Scientist: The target is a DUF3800 domain-containing protein from Actinomycetes: MDMESETSVLFNPAFCTLLLNKASANYEKKSGEALPVTFAFLILPSALHKPTREALPASTASSMWTWLTDHPILLMDFAERVRTFRPIAAAAITYGLRHAVLAGTPGAISAEKLRPQPRTLFPTQDWAACVKAAEFLGRWYGGTGADEATTLAHWGVRP

The starting minibinder is: SEEEKKKLDSLIANNLAAQFLIVGEGKESMKKFARKSIKQLKKEYPDSVQNPEIKKLIKEIKKLL

Modelled complex:
């Protein structure tokens, strides 16, 4: 089933786009480069997965590779979650590009500035946790120095 | 179930809050899309739009429209 056609019409993927904006900004700050689209497809299902968010280390100084080795149960269905989220992630990228929230180059995305969050917004507790996870993951991916193929292999995802 | 409704309301609220941040200084086409989104939300999820947090988010977005 094409999840993009119905879900994006009713809710649009704005939250996923926001998460990608936050991940991209933090990746760029750490690495000096735009976020590879491949990593965007890994980060989004990670940030939206509560058990994964709750297991993330307190600091990006913790090795991602060691963390992956230490959390095999979190990774058991990760490749399936990435595959299931692919249409949603693609819609979020398209929405972000269309509305100038993301900027694109071949194979990569970068963050455009968003308006500051006003005090009058009262997002859910889940909002804060997902945003923090996306920011953390952006910095973490940006700090590994690994290419896309190596990163995919460690996360157990086929190109 | 009540757990499923909480998950649905959280998804709706997060998308509305993100839409507020994205659409706020956007083009007229973005405002038209936001109006259609809110109208469809009220039609498809009438119980969810009674949630006070969702009501407040809709009100805040409408101020930008």
């Amino acid at each position: 089933m094409d999840m993009e056609s119905e879900t994006s019409v009713l809710f649009n993927p704005a939250f996923c786009t926001l998460l990608l904006n936050k991940a991209s900004a933090n990746y760029e700050k750490k690495s000096g480069e735009a976020l590879p689209v491949t990593f965007a497809f890994l980060i989004l299902p990670s940030a939206l997965h509560k058990p994964t968010r709750e297991a993330l280390p307190a600091s990006t100084a913790s090795s991602m590779w060691t963390w992956l080795t230490d959390h095999p149960i979190l990774l058991m269905d990760f490749a399936e979650r990435v595959r299931t989220f692919r249409p949603i992630a693609a819609a979020a990228i398209t929405y972000g590009l269309r509305h100038a929230v993301l900027a694109g180059t071949p194979g990569a995305i970068s963050a455009e500035k968003l308006r500051p969050q006003p005090r009058t917004l009262f997002p859910t507790q889940d909002w804060a946790a997902c945003v923090k996870a996306a920011e953390f993951l952006g910095r973490w991916y940006g700090g590994t120095g690994a290419d896309e193929a190596t990163t995919l292999a460690h996360w157990g995802v086929r190109p | 179930s009540e757990e499923e409704k909480k998950k649905l309301d959280s998804l709706i609220a997060n998308n509305l809050a993100a839409q507020f941040l994205i659409v706020g200084e956007g083009k007229e086409s973005m405002k038209k899309f936001a109006r259609k989104s809110i109208k469809q939300l009220k039609k498809e999820y009438p119980d969810s739009v009674q949630n006070p947090e969702i009501k407040k988010l809709i009100k805040e977005i409408k101020k930008l429209l």

Colleague: All structures and outcomes here are computed by prediction, and none is measured in an assay.

Scientist: What happens when the binder takes N15I and I22K?

Colleague: Predicted binding is much weaker. In the binder's first helix, N15 hydrogen-bonds to the backbone of target A14 and F15, while I22 rests against target A14, T17, Y95 and V101. Isoleucine's side chain cannot make those bonds, and lysine brings charge to a largely nonpolar patch. Either could be costly, but the variant has no reliable pose to inspect.

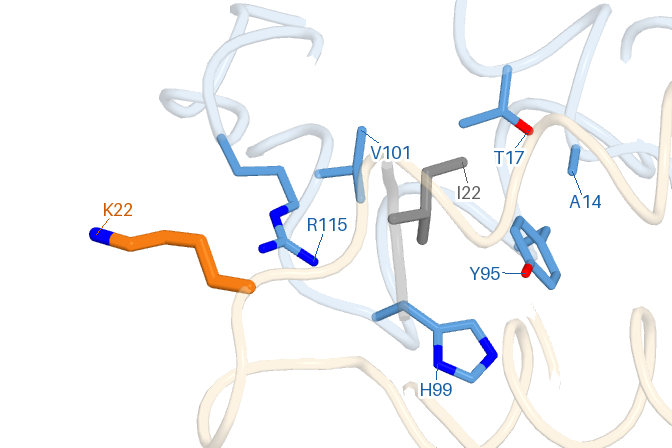
I22K laid onto the earlier pose near target A14, Y95 and V101, with the old side chain gray, the new one orange and target residues blue. These views use one predicted model apiece and draw its polar contacts as dashes; the discussion ignores those that don't recur across predictions.

Scientist: And N15Q alone?

Colleague: Predicted affinity is lower, and the binder's placement becomes uncertain. Glutamine keeps the amide but holds it one carbon farther out, which may fit the target backbone less well in this design.

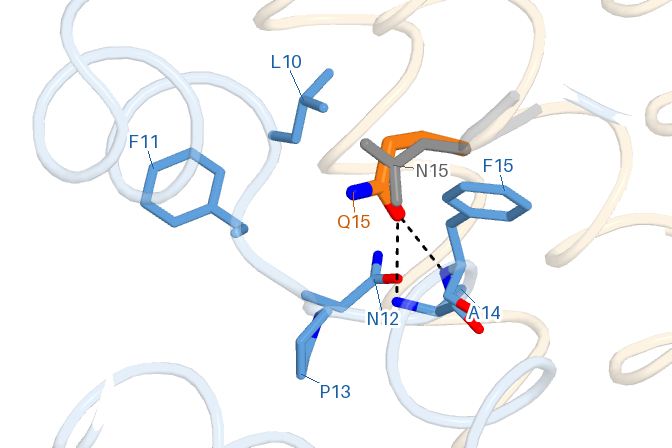
N15Q beside target N12, A14 and F15.

Scientist: How do N14Y and S37G fare together?

Colleague: The predicted effect is negative. Binder N14 lies against target F15 and W127 and hydrogen-bonds to T124, while S37, in the second helix, only grazes target V9 and N12. Tyrosine may crowd the first site, and glycine may loosen the helix. No dependable pose emerges, and the two effects cannot be separated.

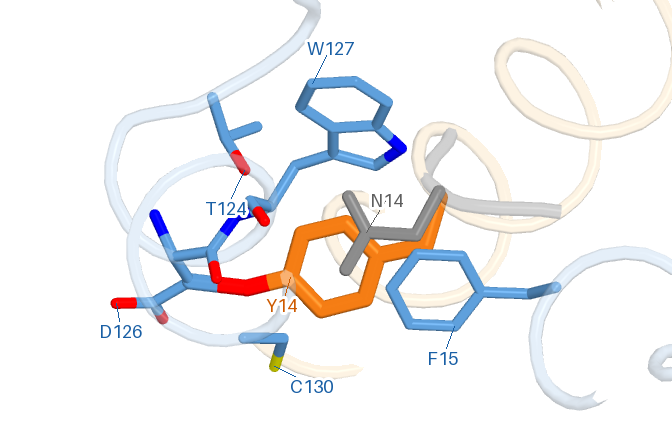
N14Y among target F15, T124 and W127.

Scientist: What about N14I with M30G?

Colleague: That pair is computed to be unfavorable, again without a trustworthy pose. Isoleucine lacks the polar group that N14 offers target T124. Glycine removes the side chain that M30, in the second helix, lays against target H99, and it is a poor helix former. Either mutation could be responsible.

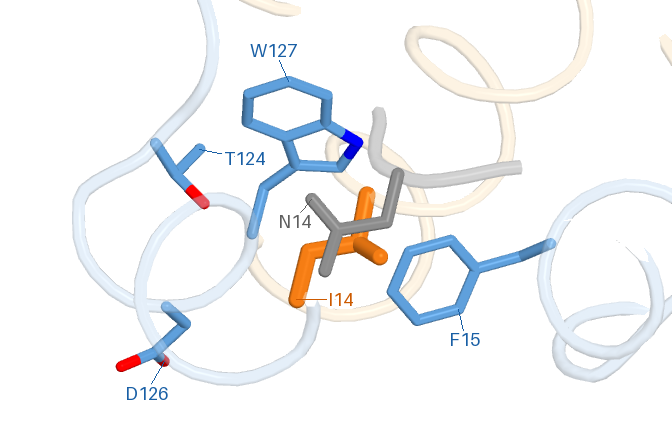
N14I near target F15, T124 and W127.

Scientist: What does Y45D do?

Colleague: Predicted binding is reduced, and the docking is uncertain. Y45 sits in a binder loop and has no consistent contact with the target in the starting design, so the contacts don't explain this result.

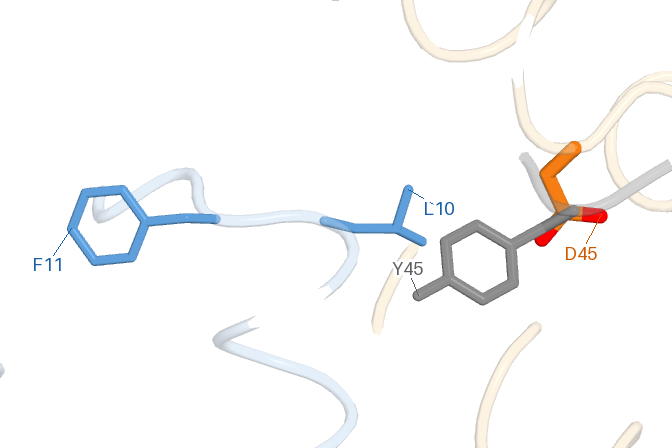
Y45D with target L10 and F11.

Scientist: Next is N14D, on its own.

Colleague: Predicted binding is weaker, with no well-defined pose. Aspartate is nearly the shape of asparagine, but it is charged and lacks the amide's hydrogen-bond donor. I infer that it sits poorly against target F15 and W127, with acidic D126 nearby.

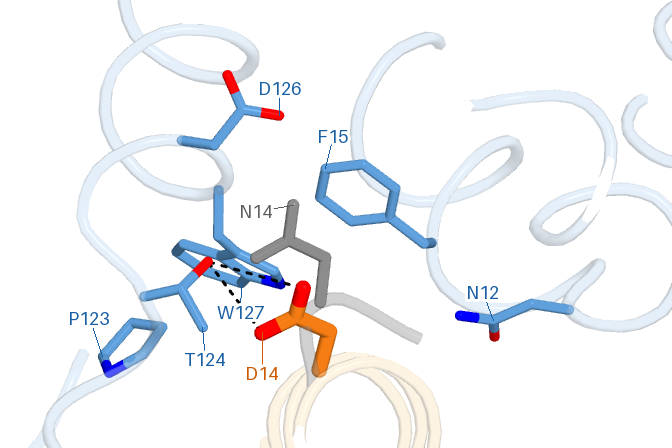
N14D near target F15, T124, D126 and W127.

Scientist: How does the design respond to S10Y and F20E?

Colleague: Its predicted affinity is lower. Both are in the first helix, where S10 brushes target T124 and D126, and F20 leans on target R115, P118 and L121. Glutamate gives up that ring's nonpolar surface, and tyrosine adds bulk at the interface edge. With two mutations and an unresolved pose, the cause stays open.

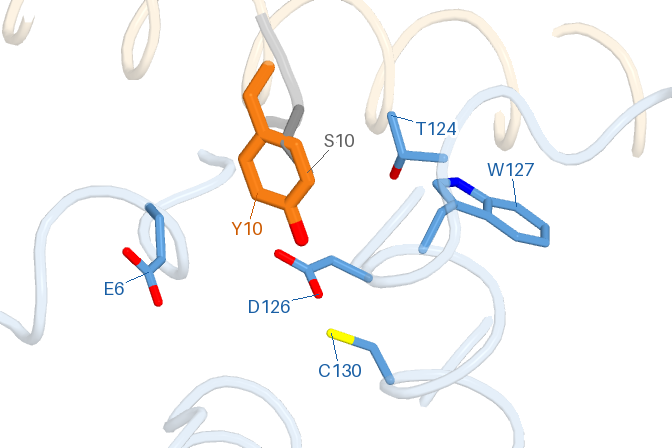
S10Y near target T124, D126 and W127.

Scientist: What comes of L11I?

Colleague: Predicted binding is improved, and this becomes the current lead. L11, in the first helix, has no stable target contact, whereas isoleucine packs against target L10. Binder L21 also gains a backbone-to-backbone hydrogen bond with target R115, though F20 loses touch with target L121. Branching closer to the backbone may put the nonpolar surface where the target can reach it.

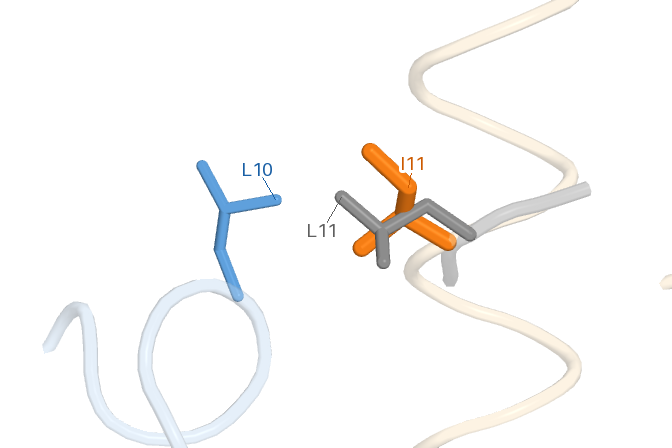
L11I beside target L10.

Scientist: With I11 in place, what about A13K?

Colleague: It is computed to be unfavorable. Alanine, in the first helix, touches target P123; lysine meets T124 instead, and the binder shifts. Some packing is gained, including F20 on target L121, but N15 loses a hydrogen bond to the backbone of target N12, and Q19 and F20 part from target A14 and R115, respectively. The long, charged side chain may not fit the previous arrangement.

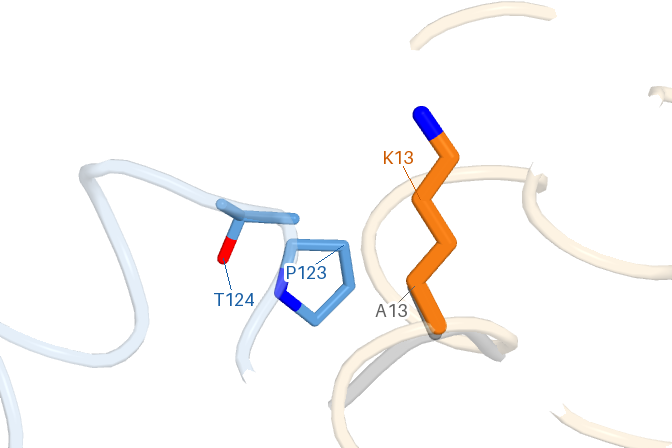
A13K beside target P123 and T124.

Scientist: And A17Y together with K43L?

Colleague: Predicted binding is reduced. A17, in the first helix, nestles against target L121, P123 and W127. Tyrosine keeps those neighbors and adds a hydrogen bond to target Q117, and a few contacts form elsewhere. However, binder A18 leaves target W127, and N15 and Q19 lose contacts with target N12. The ring may be wedging the helix away. Position 43, in the second helix, has no lasting target contact either way, but its mutation could still contribute.

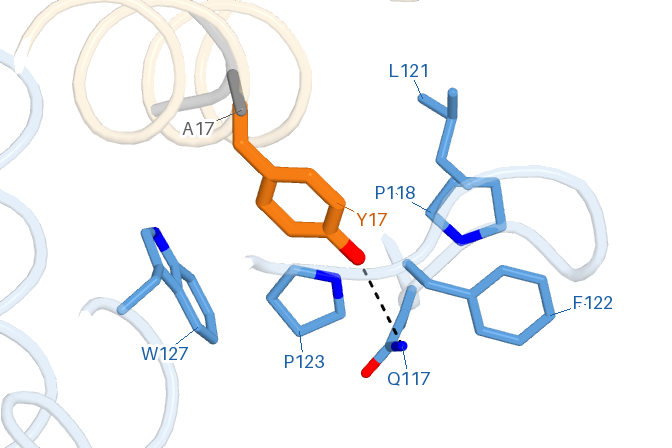
A17Y among target Q117, L121, P123 and W127.

Scientist: What is the outcome for G24A and K27D?

Colleague: The predicted effect is negative. G24, in the first helix, only skims target R115, and alanine packs against it. Binder F20 regains target L121, but L21's backbone hydrogen bond to R115 disappears, so the added methyl may hold the backbones apart. Loop position 27 stays clear of the target, though its charge reversal could also matter.

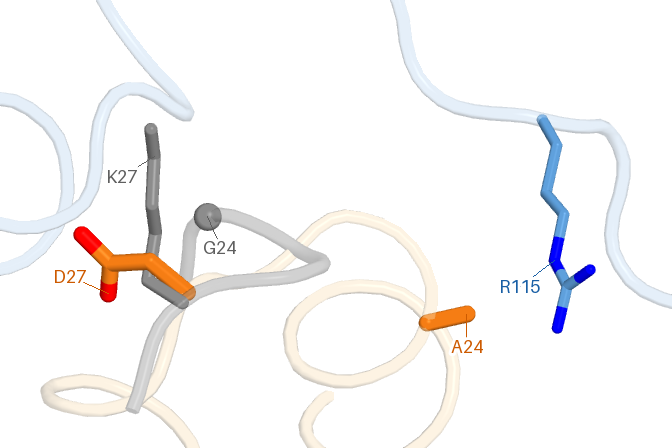
G24A and K27D with target R115, the old binder laid onto the new pose.

Scientist: How about Q19I with E44K?

Colleague: Predicted affinity is far lower, and the binder has no convincing placement. Q19, in the first helix, lies against target N12 and A14, while E44, in the second, just reaches target S8. Losing a polar amide beside N12 is a plausible cause, but so is the charge reversal.

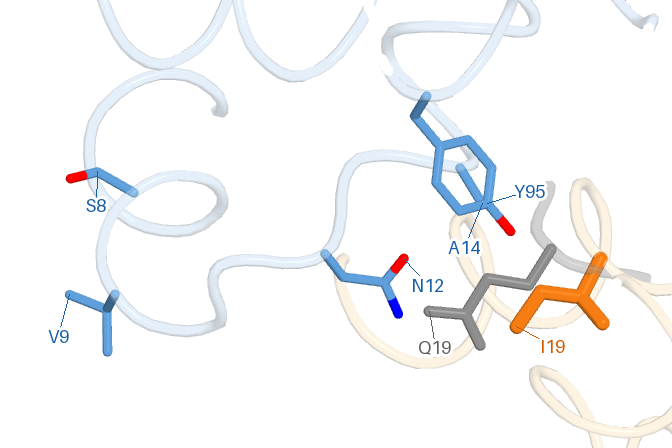
Q19I near target N12, A14 and Y95.

Scientist: What do E25Q and M30A do?

Colleague: Predicted binding is much stronger, so both join I11 in the current lead. E25, in the first helix, forms a salt bridge with target R115. Glutamine instead hydrogen-bonds to that residue's backbone and packs on target L114. M30 lies against R115 in the previous lead, while alanine sits against target H99 and bonds to it through the binder backbone.

The pose shifts, with binder S29 also hydrogen-bonding to H99 and F20 trading target R115 for L121. A smaller residue at 30 may let the second helix settle closer, but neither mutation can be credited alone.

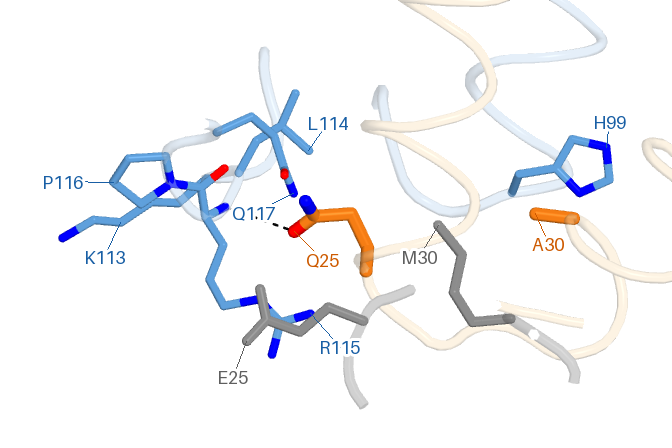
E25Q and M30A with target H99, L114 and R115.

Scientist: From there, what about N14R and F33I?

Colleague: The pair is computed to be strongly unfavorable. Arginine stays against target F15 and W127 but exchanges the T124 hydrogen bond for a salt bridge with D126. In the second helix, F33 covers target N12, P13 and Y95, and isoleucine drops P13 while picking up H99. Binder S37 gains a hydrogen bond to target N12, but N15 loses its packing there and its bond to the backbone of target F15. Whichever mutation dominates, the new salt bridge does not compensate.

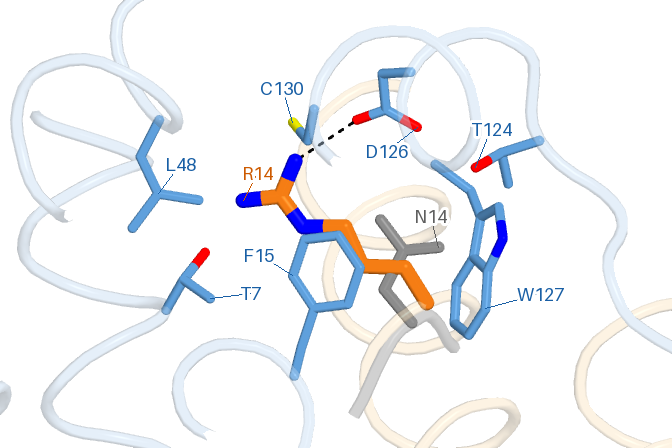
N14R near target F15, T124, D126 and W127.

Scientist: And the single mutation N15E?

Colleague: Predicted binding is essentially unchanged, so the current lead keeps N15. Asparagine here bonds to the backbone of target N12 and F15. Glutamate bonds to that of A14 and F15 and packs along N12, P13 and A14, while binder Q19 and F33 lose contacts with N12. Glutamine is equally long, so length alone cannot explain its earlier setback. A carboxylate may suit these backbone groups better, although the two are tested in different leads.

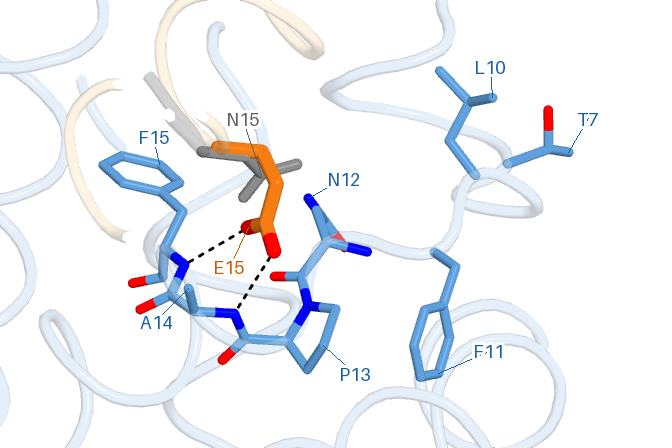
N15E beside target N12, P13, A14 and F15.

Scientist: What happens with N15L and F33Y?

Colleague: Predicted binding is greatly reduced, and no credible pose remains. Leucine cannot make N15's hydrogen bonds to the target backbone, and tyrosine adds a hydroxyl where F33 meets target N12, P13 and Y95. This echoes the step containing N15I, but both nonpolar replacements come with a second mutation.

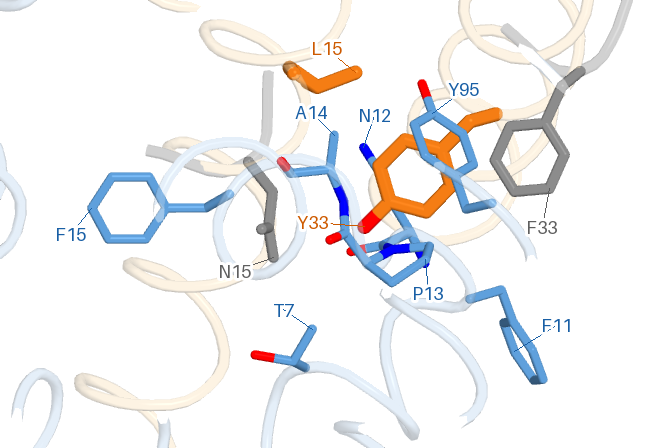
F33Y and N15L laid onto the earlier pose near target N12, P13, F15 and Y95.

Scientist: How does N14A fare?

Colleague: Predicted affinity is lower. Alanine still touches target F15 and makes a backbone hydrogen bond to W127, but the T124 bond is gone, and neither position 14 nor binder A18 packs on W127. Across all the variants here, asparagine seems to offer a useful combination of modest size, neutrality and hydrogen bonding.

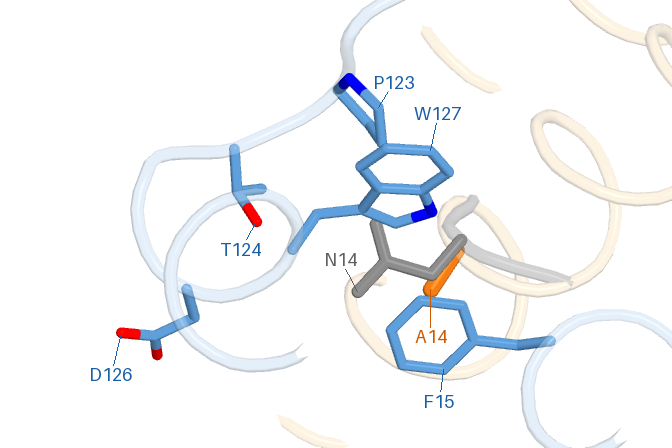
N14A near target F15, T124 and W127.

Scientist: Which design comes out best overall?

Colleague: The one carrying L11I, E25Q and M30A, with a confidently modelled interface and much stronger predicted binding than the start: SEEEKKKLDSIIANNLAAQFLIVGQGKESAKKFARKSIKQLKKEYPDSVQNPEIKKLIKEIKKLL

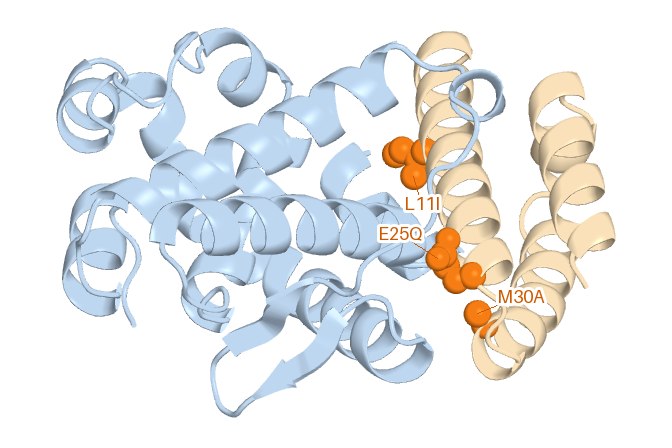
The whole final complex, with the target pale blue, the binder pale orange and side chains that differ from the start as orange spheres.

Scientist: So what does this target want from a binder?

Colleague: The predictions favor a first helix that combines nonpolar packing with well-placed hydrogen bonds. Binder I11 meets target M3 and L10, small A17 and A18 fit against target W127, F20 covers target L121, L21 meets target L114 and Q117, and I22 rests on target A14, Y95 and V101. Position 14 does best as asparagine, bonding to target T124. Position 15 suits asparagine or glutamate, bonding to the target backbone around F15, and Q19 bonds to target N12.

Farther along, the favored design has G24 and Q25 bonding to target R115, S29 and a small A30 against target H99, and F33 over target N12, P13 and Y95. Much of the support for these choices comes from paired mutations.

The predictions argue against replacing N14, or introducing glutamine at 15, lysine at 13 or aspartate at 45. More tentatively, they discourage extra bulk at 17 and 24, nonpolar residues at 15 and 19, and charge at 20 and 22. They also caution against valuing a salt bridge for its own sake, since the best design gives one up and a much poorer variant gains one.